# An antibody Fv against a polymerase/histidinol phosphatase domain

The target was a polymerase/histidinol phosphatase N-terminal domain-containing protein from a Hydrogenedentes bacterium. Its site was mostly helical, with a basic patch beside a largely acidic stretch.

Target sequence: MGLKIDLHVHTRRYSPCSRLDPERLVRQGVKAGLDGIVITEHHHQWLDEELAELVEAADAPGFLLLSGFEYMSRHGDLLVYGLEPNRVADLLPGMPPRDAVLMVRLWGGVCIAAHPTRAGMGFDEEILTLPVDAIEVCSTNLQPHEQRLARKLAQQAGKPAIAASDAHHLPDVGAYAAEFDDPIRSMRDLKRAIRRGRFRTVPQAPQEARTT

Starting Fv: VH: QVQLTESGPGLVAPSQSLSITCTVSGFSLTSKRVHWVRQPPGKGLEWLVVINLRGNPDYNSALKSRLSISKDNSKSQVFLKMNSLQTDDTAMYYCARAKIMDYWGQGTTLTVSS VL: DIELTQSPATLSVTPGDSVSLSCRASQSLDDYLHWYQQKSHESPRLLIKYATQRFSGIPSRFSGSGSGTDFTLSINSVETEDFGMYFCQQSYSYPFTFGGGTKLEIK

The two are predicted to dock like this:
Amino acid sequence: MGLKIDLHVHTRRYSPCSRLDPERLVRQGVKAGLDGIVITEHHHQWLDEELAELVEAADAPGFLLLSGFEYMSRHGDLLVYGLEPNRVADLLPGMPPRDAVLMVRLWGGVCIAAHPTRAGMGFDEEILTLPVDAIEVCSTNLQPHEQRLARKLAQQAGKPAIAASDAHHLPDVGAYAAEFDDPIRSMRDLKRAIRRGRFRTVPQAPQEARTT
Amino acid sequence: QVQLTESGPGLVAPSQSLSITCTVSGFSLTSKRVHWVRQPPGKGLEWLVVINLRGNPDYNSALKSRLSISKDNSKSQVFLKMNSLQTDDTAMYYCARAKIMDYWGQGTTLTVSS
Amino acid sequence: DIELTQSPATLSVTPGDSVSLSCRASQSLDDYLHWYQQKSHESPRLLIKYATQRFSGIPSRFSGSGSGTDFTLSINSVETEDFGMYFCQQSYSYPFTFGGGTKLEIK
Repeated sequence: MGLKIDLHVHTRRYSPCSRLDPERLVRQGVKAGLDGIVITEHHHQWLDEELAELVEAADAPGFLLLSGFEYMSRHGDLLVYGLEPNRVADLLPGMPPRDAVLMVRLWGGVCIAAHPTRAGMGFDEEILTLPVDAIEVCSTNLQPHEQRLARKLAQQAGKPAIAASDAHHLPDVGAYAAEFDDPIRSMRDLKRAIRRGRFRTVPQAPQEARTT
Repeated sequence: QVQLTESGPGLVAPSQSLSITCTVSGFSLTSKRVHWVRQPPGKGLEWLVVINLRGNPDYNSALKSRLSISKDNSKSQVFLKMNSLQTDDTAMYYCARAKIMDYWGQGTTLTVSS
Repeated sequence: DIELTQSPATLSVTPGDSVSLSCRASQSLDDYLHWYQQKSHESPRLLIKYATQRFSGIPSRFSGSGSGTDFTLSINSVETEDFGMYFCQQSYSYPFTFGGGTKLEIK
């Protein structure tokens, strides 16, 4: 039985575009059947003590709550996980995506290309050679045709496909998630699991062989 | 096992200050928040204040000017102070654990009388 | 502040009866509504959390329902140990508030 984790969530505390109350986030995740959430604010990573307060508020011992952040590159957004807190400020917005990915890797983090085919917000063709660890192919902010394009893009780039909600409102939490077979209890475990590429989208994509 | 125990002076004169202590066991004050709630004799429950894991409070605004809360994590103790006591502050004072107040102490009675 | 209105104020019943206690909120709480029992000379005891979830050790004759603004605590086949006060409480926002209570008493 795999662990279901939503890797892409914004809250109103640190993402101005989000209406999502962080005090309700963990309980919403439990209701959605998630085992964990990684908060990914725009250019902000939560402190562990802040996360501990959210888990306490939800009365959900054992729920995995972590933080990375969403980095805005010159072309496209990156989900960044596993950097030391002081490194978040050192990763300046607006860098070429390749430079940002390489710096994150140098610092021991992992990167996912966020919603790469989203109209007006996606990557250009350089994504095919970016050394990201996965490509986000399902989110609430991708139209169905954009999701199909993102899956094709992940296949062409030779990168694992991953799903996450990109929630900005509570009902969107867990609408898409990643299911991992690896045990995950920390950011270190999450980084290892992402690097291994052994995960599935939730809900599982219509399997092409099954739909024919 | 989770336990909370309140202790206080019992009887206090009007205009004086109250200090009461909640001593906890079976959990850490760095892992759960603690509330104070009071109940006047024969009446309902009134929420007063909470102190979170980091020591930051949220006060009932109706009483905020007279209340302060603090804690000592190493002693497993939470402290409530209330100034300018009046006879209508006479009540049972409870501490309770966690966001949803799942475990309560047995309470300590405060009587404000001349 | 969020106001909680409990009704009825008093229920007089015979052991074995089934009862329902009402709590109405002045605004939507989603499911951030909890039920407590308080027997004479005791501290409150959590019965139901998040509108419907029985707390550990609570007998199955207690159940909760509702969401939003209207909530119900049901006791199926009241036992003699169930007589006392019942309070609803919201954790939607600070300050936390309680209803005025329903007294369950023997007829």

All structures and binding effects described here were computed, and none was measured. Numbering is sequential along each chain. HC and LC mark the binder's heavy and light chains; residues without a chain label belong to the target.

Initially, the HC faced Glu23, Glu49, Glu53, Glu56 and Ala57, while the LC faced Arg24, Arg27, Lys31 and Asp59. Each mutant was made from, and compared with, the working design, meaning the best so far.

## HC Lys99Glu and LC Tyr92Ile

HC Lys99, in CDR-H3, formed a salt bridge with Glu23 and lay against Ala57. LC Tyr92, in CDR-L3, rested on Arg24 and hydrogen-bonded to it through its own backbone. Predicted binding under these mutations was severely impaired, and the starting design stayed. No reliable pose emerged. A carboxylate facing Glu23 may have been repelled, although the mutations were not tested separately.

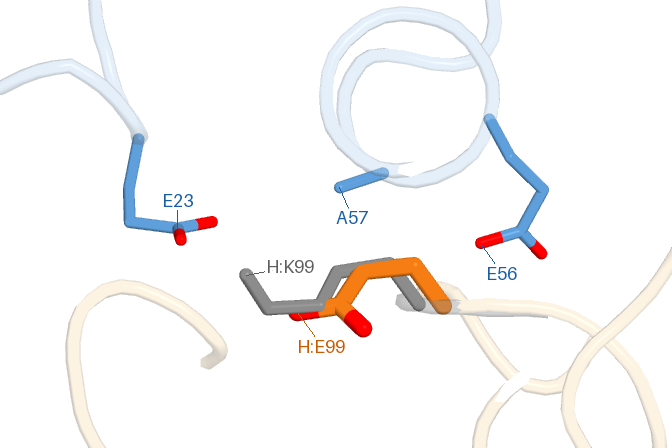
HC Lys99Glu near Glu23, Glu56 and Ala57, with the old side chain gray, the new one orange and target residues blue. Only one of the repeated predictions is pictured each time, with dashes for its possible hydrogen bonds; the discussion ignores those that don't recur across predictions.

## HC Ala98Arg, LC Tyr32Trp and LC Tyr50Gln

HC Ala98 only grazed Glu56, while LC Tyr32 (CDR-L1) and LC Tyr50 (CDR-L2) both leaned on Arg27. Modelled binding with these mutations worsened sharply, and they were dropped. The complex could not be placed with confidence. Aromatic rings suit arginine's flat guanidinium group, so altering both may have disturbed that fit.

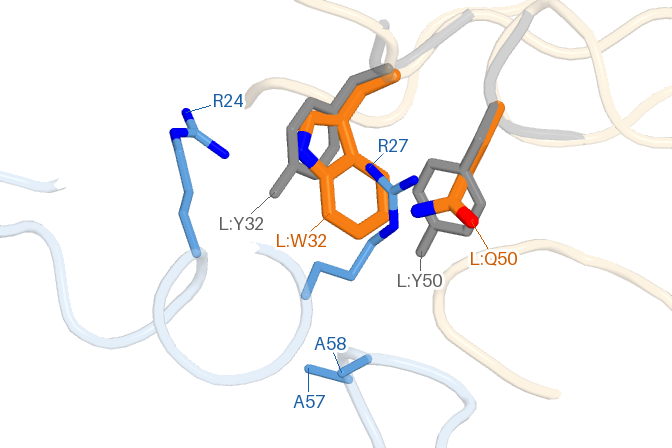
LC Tyr50Gln and Tyr32Trp overlaid on the earlier pose, near Arg24, Arg27, Ala57 and Ala58.

## HC Leu53Glu, HC Lys99Arg and LC Tyr92Phe

HC Leu53, in CDR-H2, lay against Glu53 and Glu56; HC Lys99 paired with Glu23, and LC Tyr92 met Arg24. Should these mutations be adopted, the target was expected to be held far more weakly, so they were discarded. The pose was uncertain. Placing an acid among target glutamates was a plausible cause, but the conservative substitutions could not be cleared.

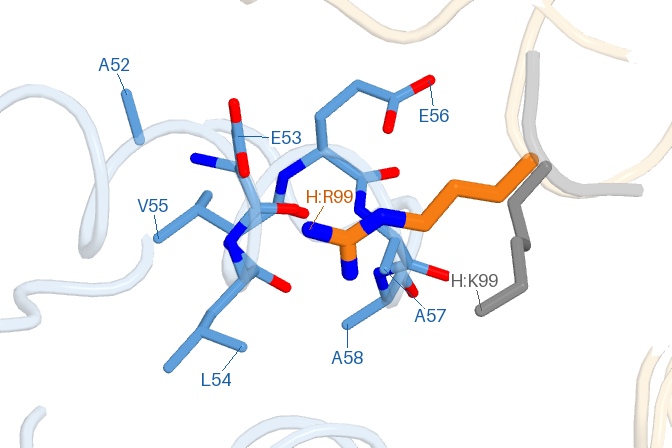
HC Lys99Arg overlaid on the earlier pose, beside the target stretch from Ala52 to Ala58.

## HC Leu53Met and LC Tyr92Arg

HC Leu53 covered Glu53 and Glu56, and LC Tyr92 covered Arg24. With these mutations introduced, predicted affinity fell steeply, and neither was kept. No dependable structure resulted. An arginine facing Arg24 may have brought like charges together.

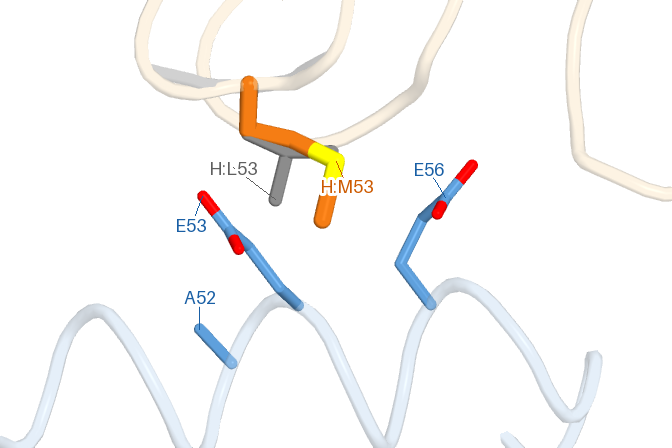
HC Leu53Met overlaid on the earlier pose, near Ala52, Glu53 and Glu56.

## LC Tyr32Lys

The ring of LC Tyr32 lay against Arg27. This mutation rendered the binder far less potent in the predictions and was rejected. Although the pose was unresolved, the loss belonged to this position alone. It probably reflected the missing tyrosine packing, perhaps compounded by positive charge beside Arg27.

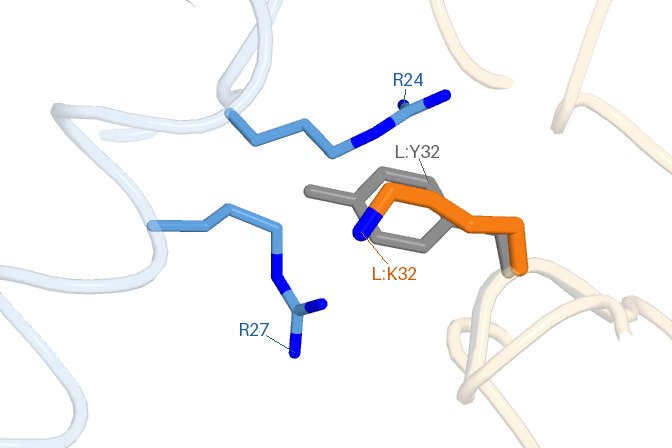
LC Tyr32Lys overlaid on the earlier pose, near Arg24 and Arg27.

## HC Arg33Leu and HC Lys99His

HC Arg33, in CDR-H1, held Glu56 through a salt bridge, packing and a backbone hydrogen bond. HC Lys99 paired with Glu23. Computed binding under these mutations was badly impaired, and the working design stood. No credible pose was found. Leucine and a mostly neutral histidine would probably leave both glutamates without their charged partners.

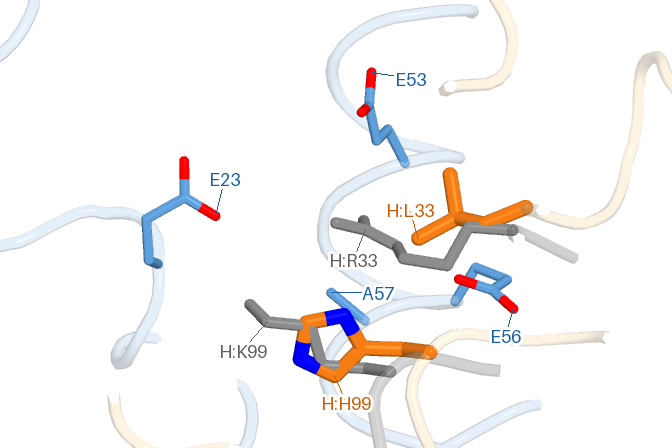
HC Lys99His and Arg33Leu near Glu23, Glu53, Glu56 and Ala57.

## HC Ala98Ser and LC Tyr32Lys

HC Ala98 was at the fringe of Glu56, and LC Tyr32 contacted Arg27. Predicted binding with this pair worsened greatly, and it was set aside. The pose remained undetermined. LC Tyr32Lys had caused a large loss alone, so the serine evidently offered no rescue.

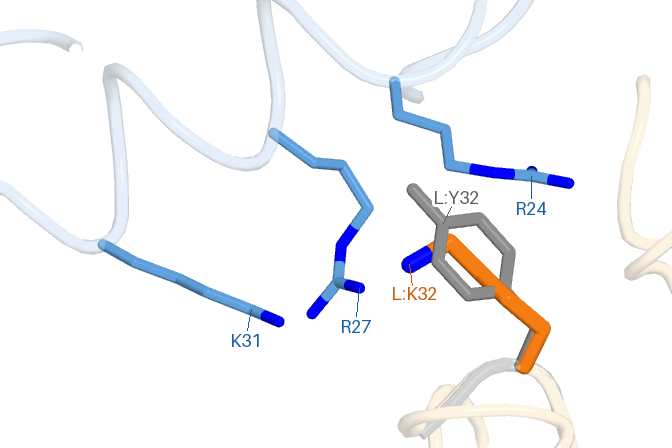
LC Tyr32Lys overlaid on the earlier pose, near Arg24, Arg27 and Lys31.

## HC Ser31His, HC Leu53Met and LC Tyr50His

HC Ser31 brushed Glu56, HC Leu53 lay on Glu53 and Glu56, and LC Tyr50 lay on Arg27. Were these mutations adopted, the target was expected to be held more weakly, so they were not kept.

HC His31 stayed peripheral, HC Met53 kept the leucine's contacts, and LC His50 added a hydrogen bond to Arg27 while still packing there. HC Lys32 gained contact with Glu56 and HC Arg54 bridged to Glu53, but HC Arg33 lost its backbone hydrogen bond to Glu56. These contacts did not clearly explain the decline.

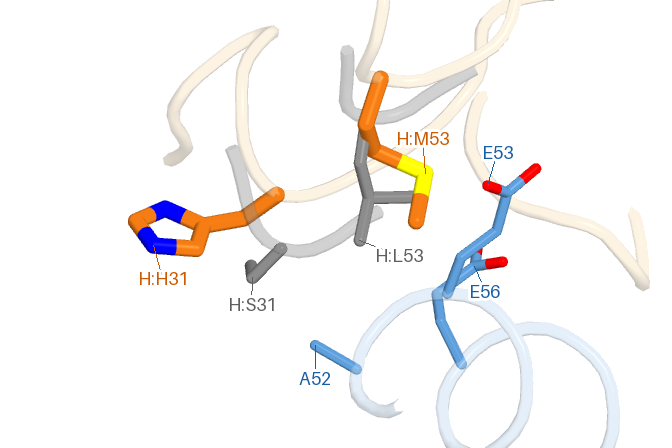
HC Leu53Met and Ser31His near Ala52, Glu53 and Glu56.

## HC Lys32Tyr and LC Tyr50Asp

HC Lys32 scarcely reached Glu56, and LC Tyr50 rested against Arg27. With this pair introduced, modelled affinity dropped sharply, and the working design was unchanged. No trustworthy pose was obtained. Aspartate complemented Arg27 in charge, but losing the ring, or the HC lysine near acidic residues, may have cost more.

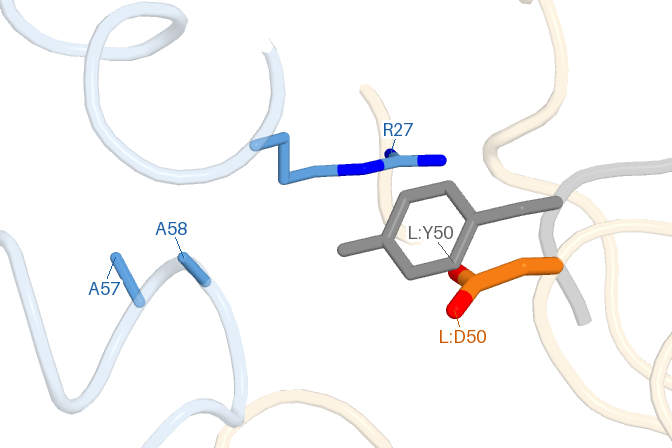
LC Tyr50Asp near Arg27, Ala57 and Ala58.

## HC Asn52Thr, HC Leu53Phe and LC Tyr32Met

HC Asn52 hydrogen-bonded to Glu53, HC Leu53 touched Glu53 and Glu56, and LC Tyr32 touched Arg27. These mutations rendered the binder much less potent by prediction and were abandoned. With the pose uncertain, the cause was too, though LC Tyr32 had again been replaced.

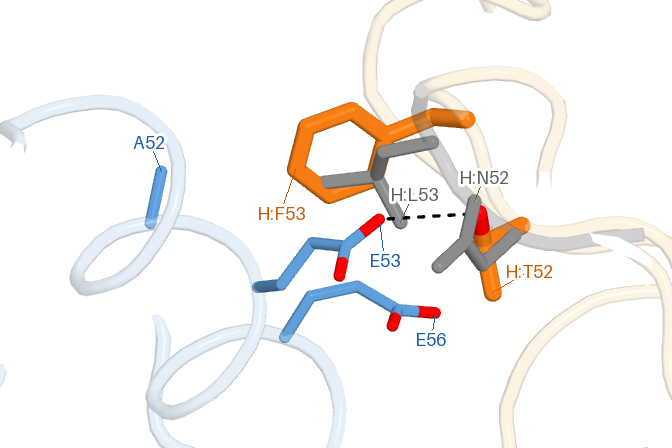
HC Leu53Phe and Asn52Thr near Ala52, Glu53 and Glu56.

## HC Arg33Ser, LC Tyr50Met and LC Tyr92Trp

HC Arg33 paired with Glu56, while LC Tyr50 and LC Tyr92 lay against Arg27 and Arg24, respectively. Predicted binding under these mutations was heavily impaired, and none was retained. The model gave no firm placement. Serine, like leucine earlier, could not form a salt bridge with Glu56, which may have contributed.

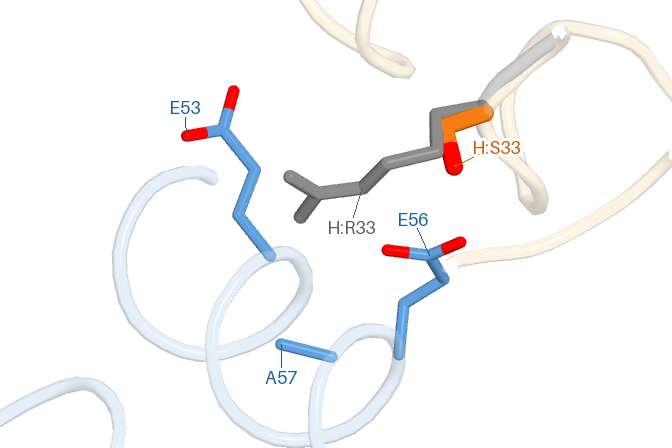
HC Arg33Ser overlaid on the earlier pose, near Glu53, Glu56 and Ala57.

## HC Asn52Phe, HC Leu53Gln and LC Tyr32Arg

HC Asn52 and HC Leu53 both met Glu53, the leucine also reached Glu56, and LC Tyr32 met Arg27. Computed binding with these mutations worsened drastically, leaving the starting design in place. No convincing pose appeared. Arginine at LC position 32 may have repeated the lysine's problem, although the HC mutations could also have mattered.

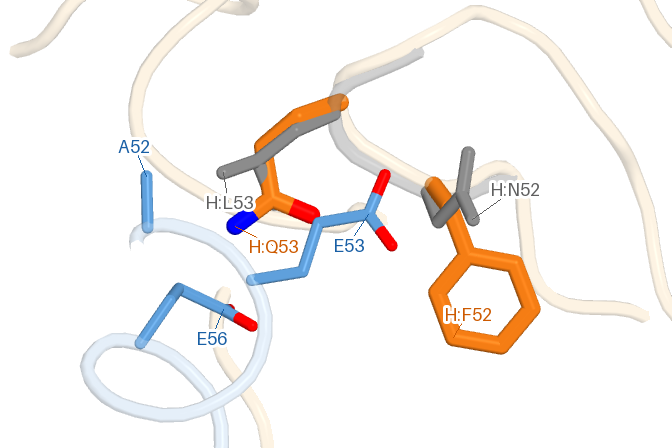
HC Leu53Gln and Asn52Phe overlaid on the earlier pose, near Ala52, Glu53 and Glu56.

## HC Arg54Met

HC Arg54, in CDR-H2, formed a salt bridge with Glu49 and packed against Glu49 and Glu53. Should methionine be adopted, the target was predicted to be held more tightly, and this mutant became the working design.

HC Met54 gave up the salt bridge but kept the packing, and its backbone hydrogen-bonded to Glu53. HC Arg33 gained a salt bridge with Glu53 and a hydrogen bond to that residue's backbone. HC Leu53 reached Ala52, while HC Asn52 lost its bond to Glu53. The neutral side chain may have let the loops settle better around Glu53, outweighing the lost charge pair.

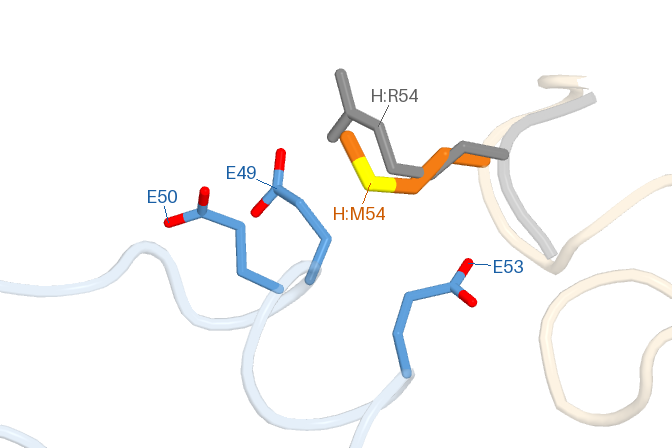
HC Arg54Met near Glu49, Glu50 and Glu53.

## LC Tyr50Phe and LC Tyr92Glu

LC Tyr50 lay on Arg27, and LC Tyr92 provided packing and a backbone hydrogen bond to Arg24. With these mutations introduced, predicted affinity rose, and both entered the working design.

LC Phe50 still packed against Arg27, suggesting that the hydroxyl was dispensable. LC Glu92 traded the tyrosine's contacts for a salt bridge with Arg24. LC Asp30 also paired with Arg24, and HC Asn52 regained its bond to Glu53. Better charge matching may have helped, but neither mutation was isolated.

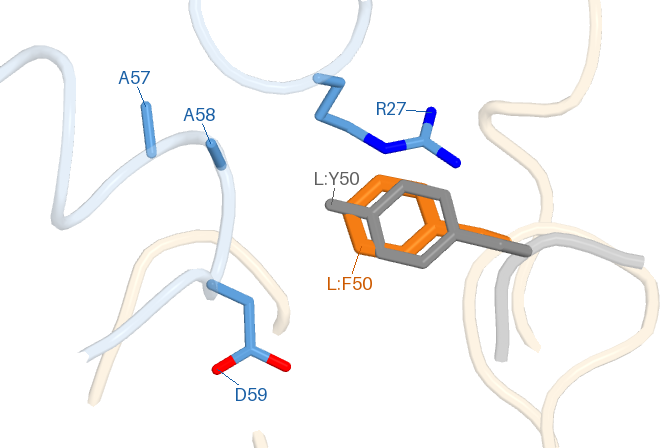
LC Tyr50Phe near Arg27, Ala57, Ala58 and Asp59.

## LC Gln53Glu

LC Gln53, in CDR-L2, made only glancing contact with Arg27. The mutation rendered the binder neither appreciably more nor less potent in the model and was not carried forward. LC Glu53 formed a salt bridge with Arg27, and LC Phe50 reached Ala58. Because Arg27 already paired with LC Asp31, another acid may have added little.

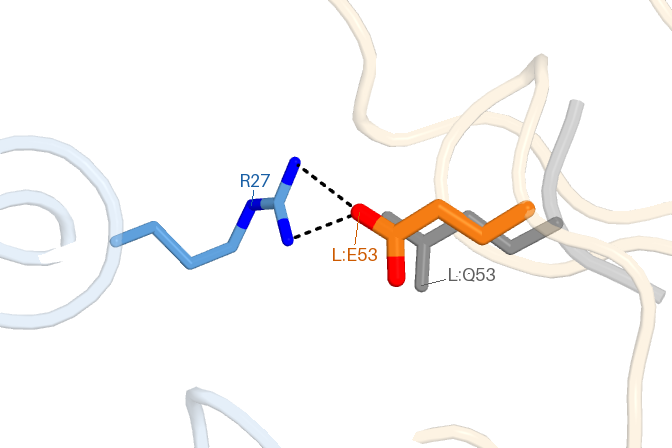
LC Gln53Glu beside Arg27.

## LC Asp31Glu, LC Glu92Tyr and LC Ser93Asn

LC Asp31 was then paired with Arg27 and LC Glu92 with Arg24, while LC Ser93 had no stable target contact. Predicted binding under these mutations was improved, and they joined the working design.

LC Glu31 bridged both Arg27 and Lys31 and packed against Lys31. The restored LC Tyr92 recovered its packing and backbone hydrogen bond to Arg24, which LC Asn93 only skimmed. LC Asp30 switched from Arg24 to Lys31, LC Tyr32 regained Arg27, and LC Phe50 reached Ala58. Glutamate's longer reach may have helped span the basic patch, though the credit could not be divided.

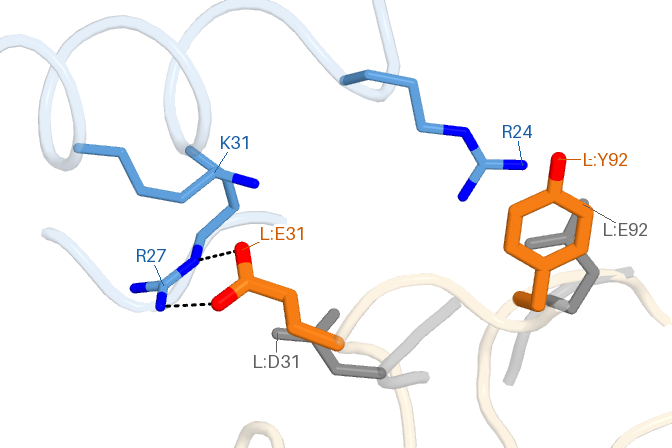
LC Asp31Glu and Glu92Tyr near Arg24, Arg27 and Lys31.

## The resulting design

The best design carried HC Arg54Met and LC Asp31Glu, Tyr50Phe and Ser93Asn. It was predicted to bind far better than the start, with a confidently modelled interface.

Final Fv: VH: QVQLTESGPGLVAPSQSLSITCTVSGFSLTSKRVHWVRQPPGKGLEWLVVINLMGNPDYNSALKSRLSISKDNSKSQVFLKMNSLQTDDTAMYYCARAKIMDYWGQGTTLTVSS VL: DIELTQSPATLSVTPGDSVSLSCRASQSLDEYLHWYQQKSHESPRLLIKFATQRFSGIPSRFSGSGSGTDFTLSINSVETEDFGMYFCQQSYNYPFTFGGGTKLEIK

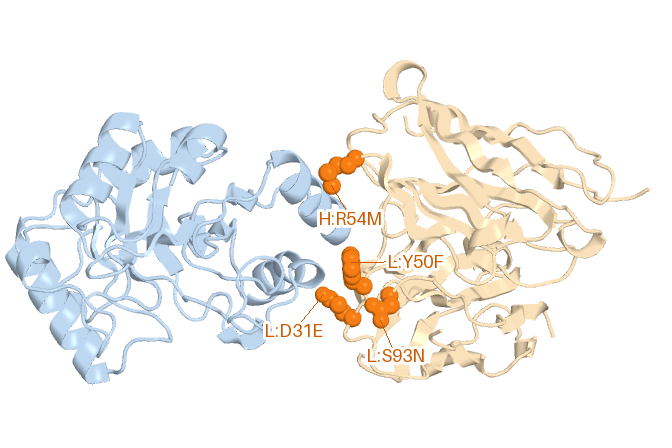
The whole final complex, with the target pale blue, the binder pale orange and side chains that differ from the start as orange spheres.

## What this target wants from a binder

On the acidic side, the predictions favored positive side chains at specific positions: HC Arg33 for Glu53 and Glu56, HC Lys99 for Glu23, and the framework residue LC Lys49 for Asp59. Around Glu53 they favored polar HC Asn52 and nonpolar HC Leu53 and Met54. That methionine was the only improvement traced to a single mutation.

On the basic side, they favored acids at LC positions 30 and 31, facing Lys31 and Arg27, and aromatic rings at LC positions 32, 50 and 92, against Arg27 and Arg24. Glutamate also appeared workable at LC position 92.

The clearest thing to avoid was lysine at LC position 32, and every mutant replacing that tyrosine fared badly. Replacing HC Arg33, Leu53 or Lys99 also always accompanied predicted losses, though only in combinations. Salt bridges alone were a poor guide: predicted binding improved when the one to Glu49 was removed, and held steady when another to Arg27 was added.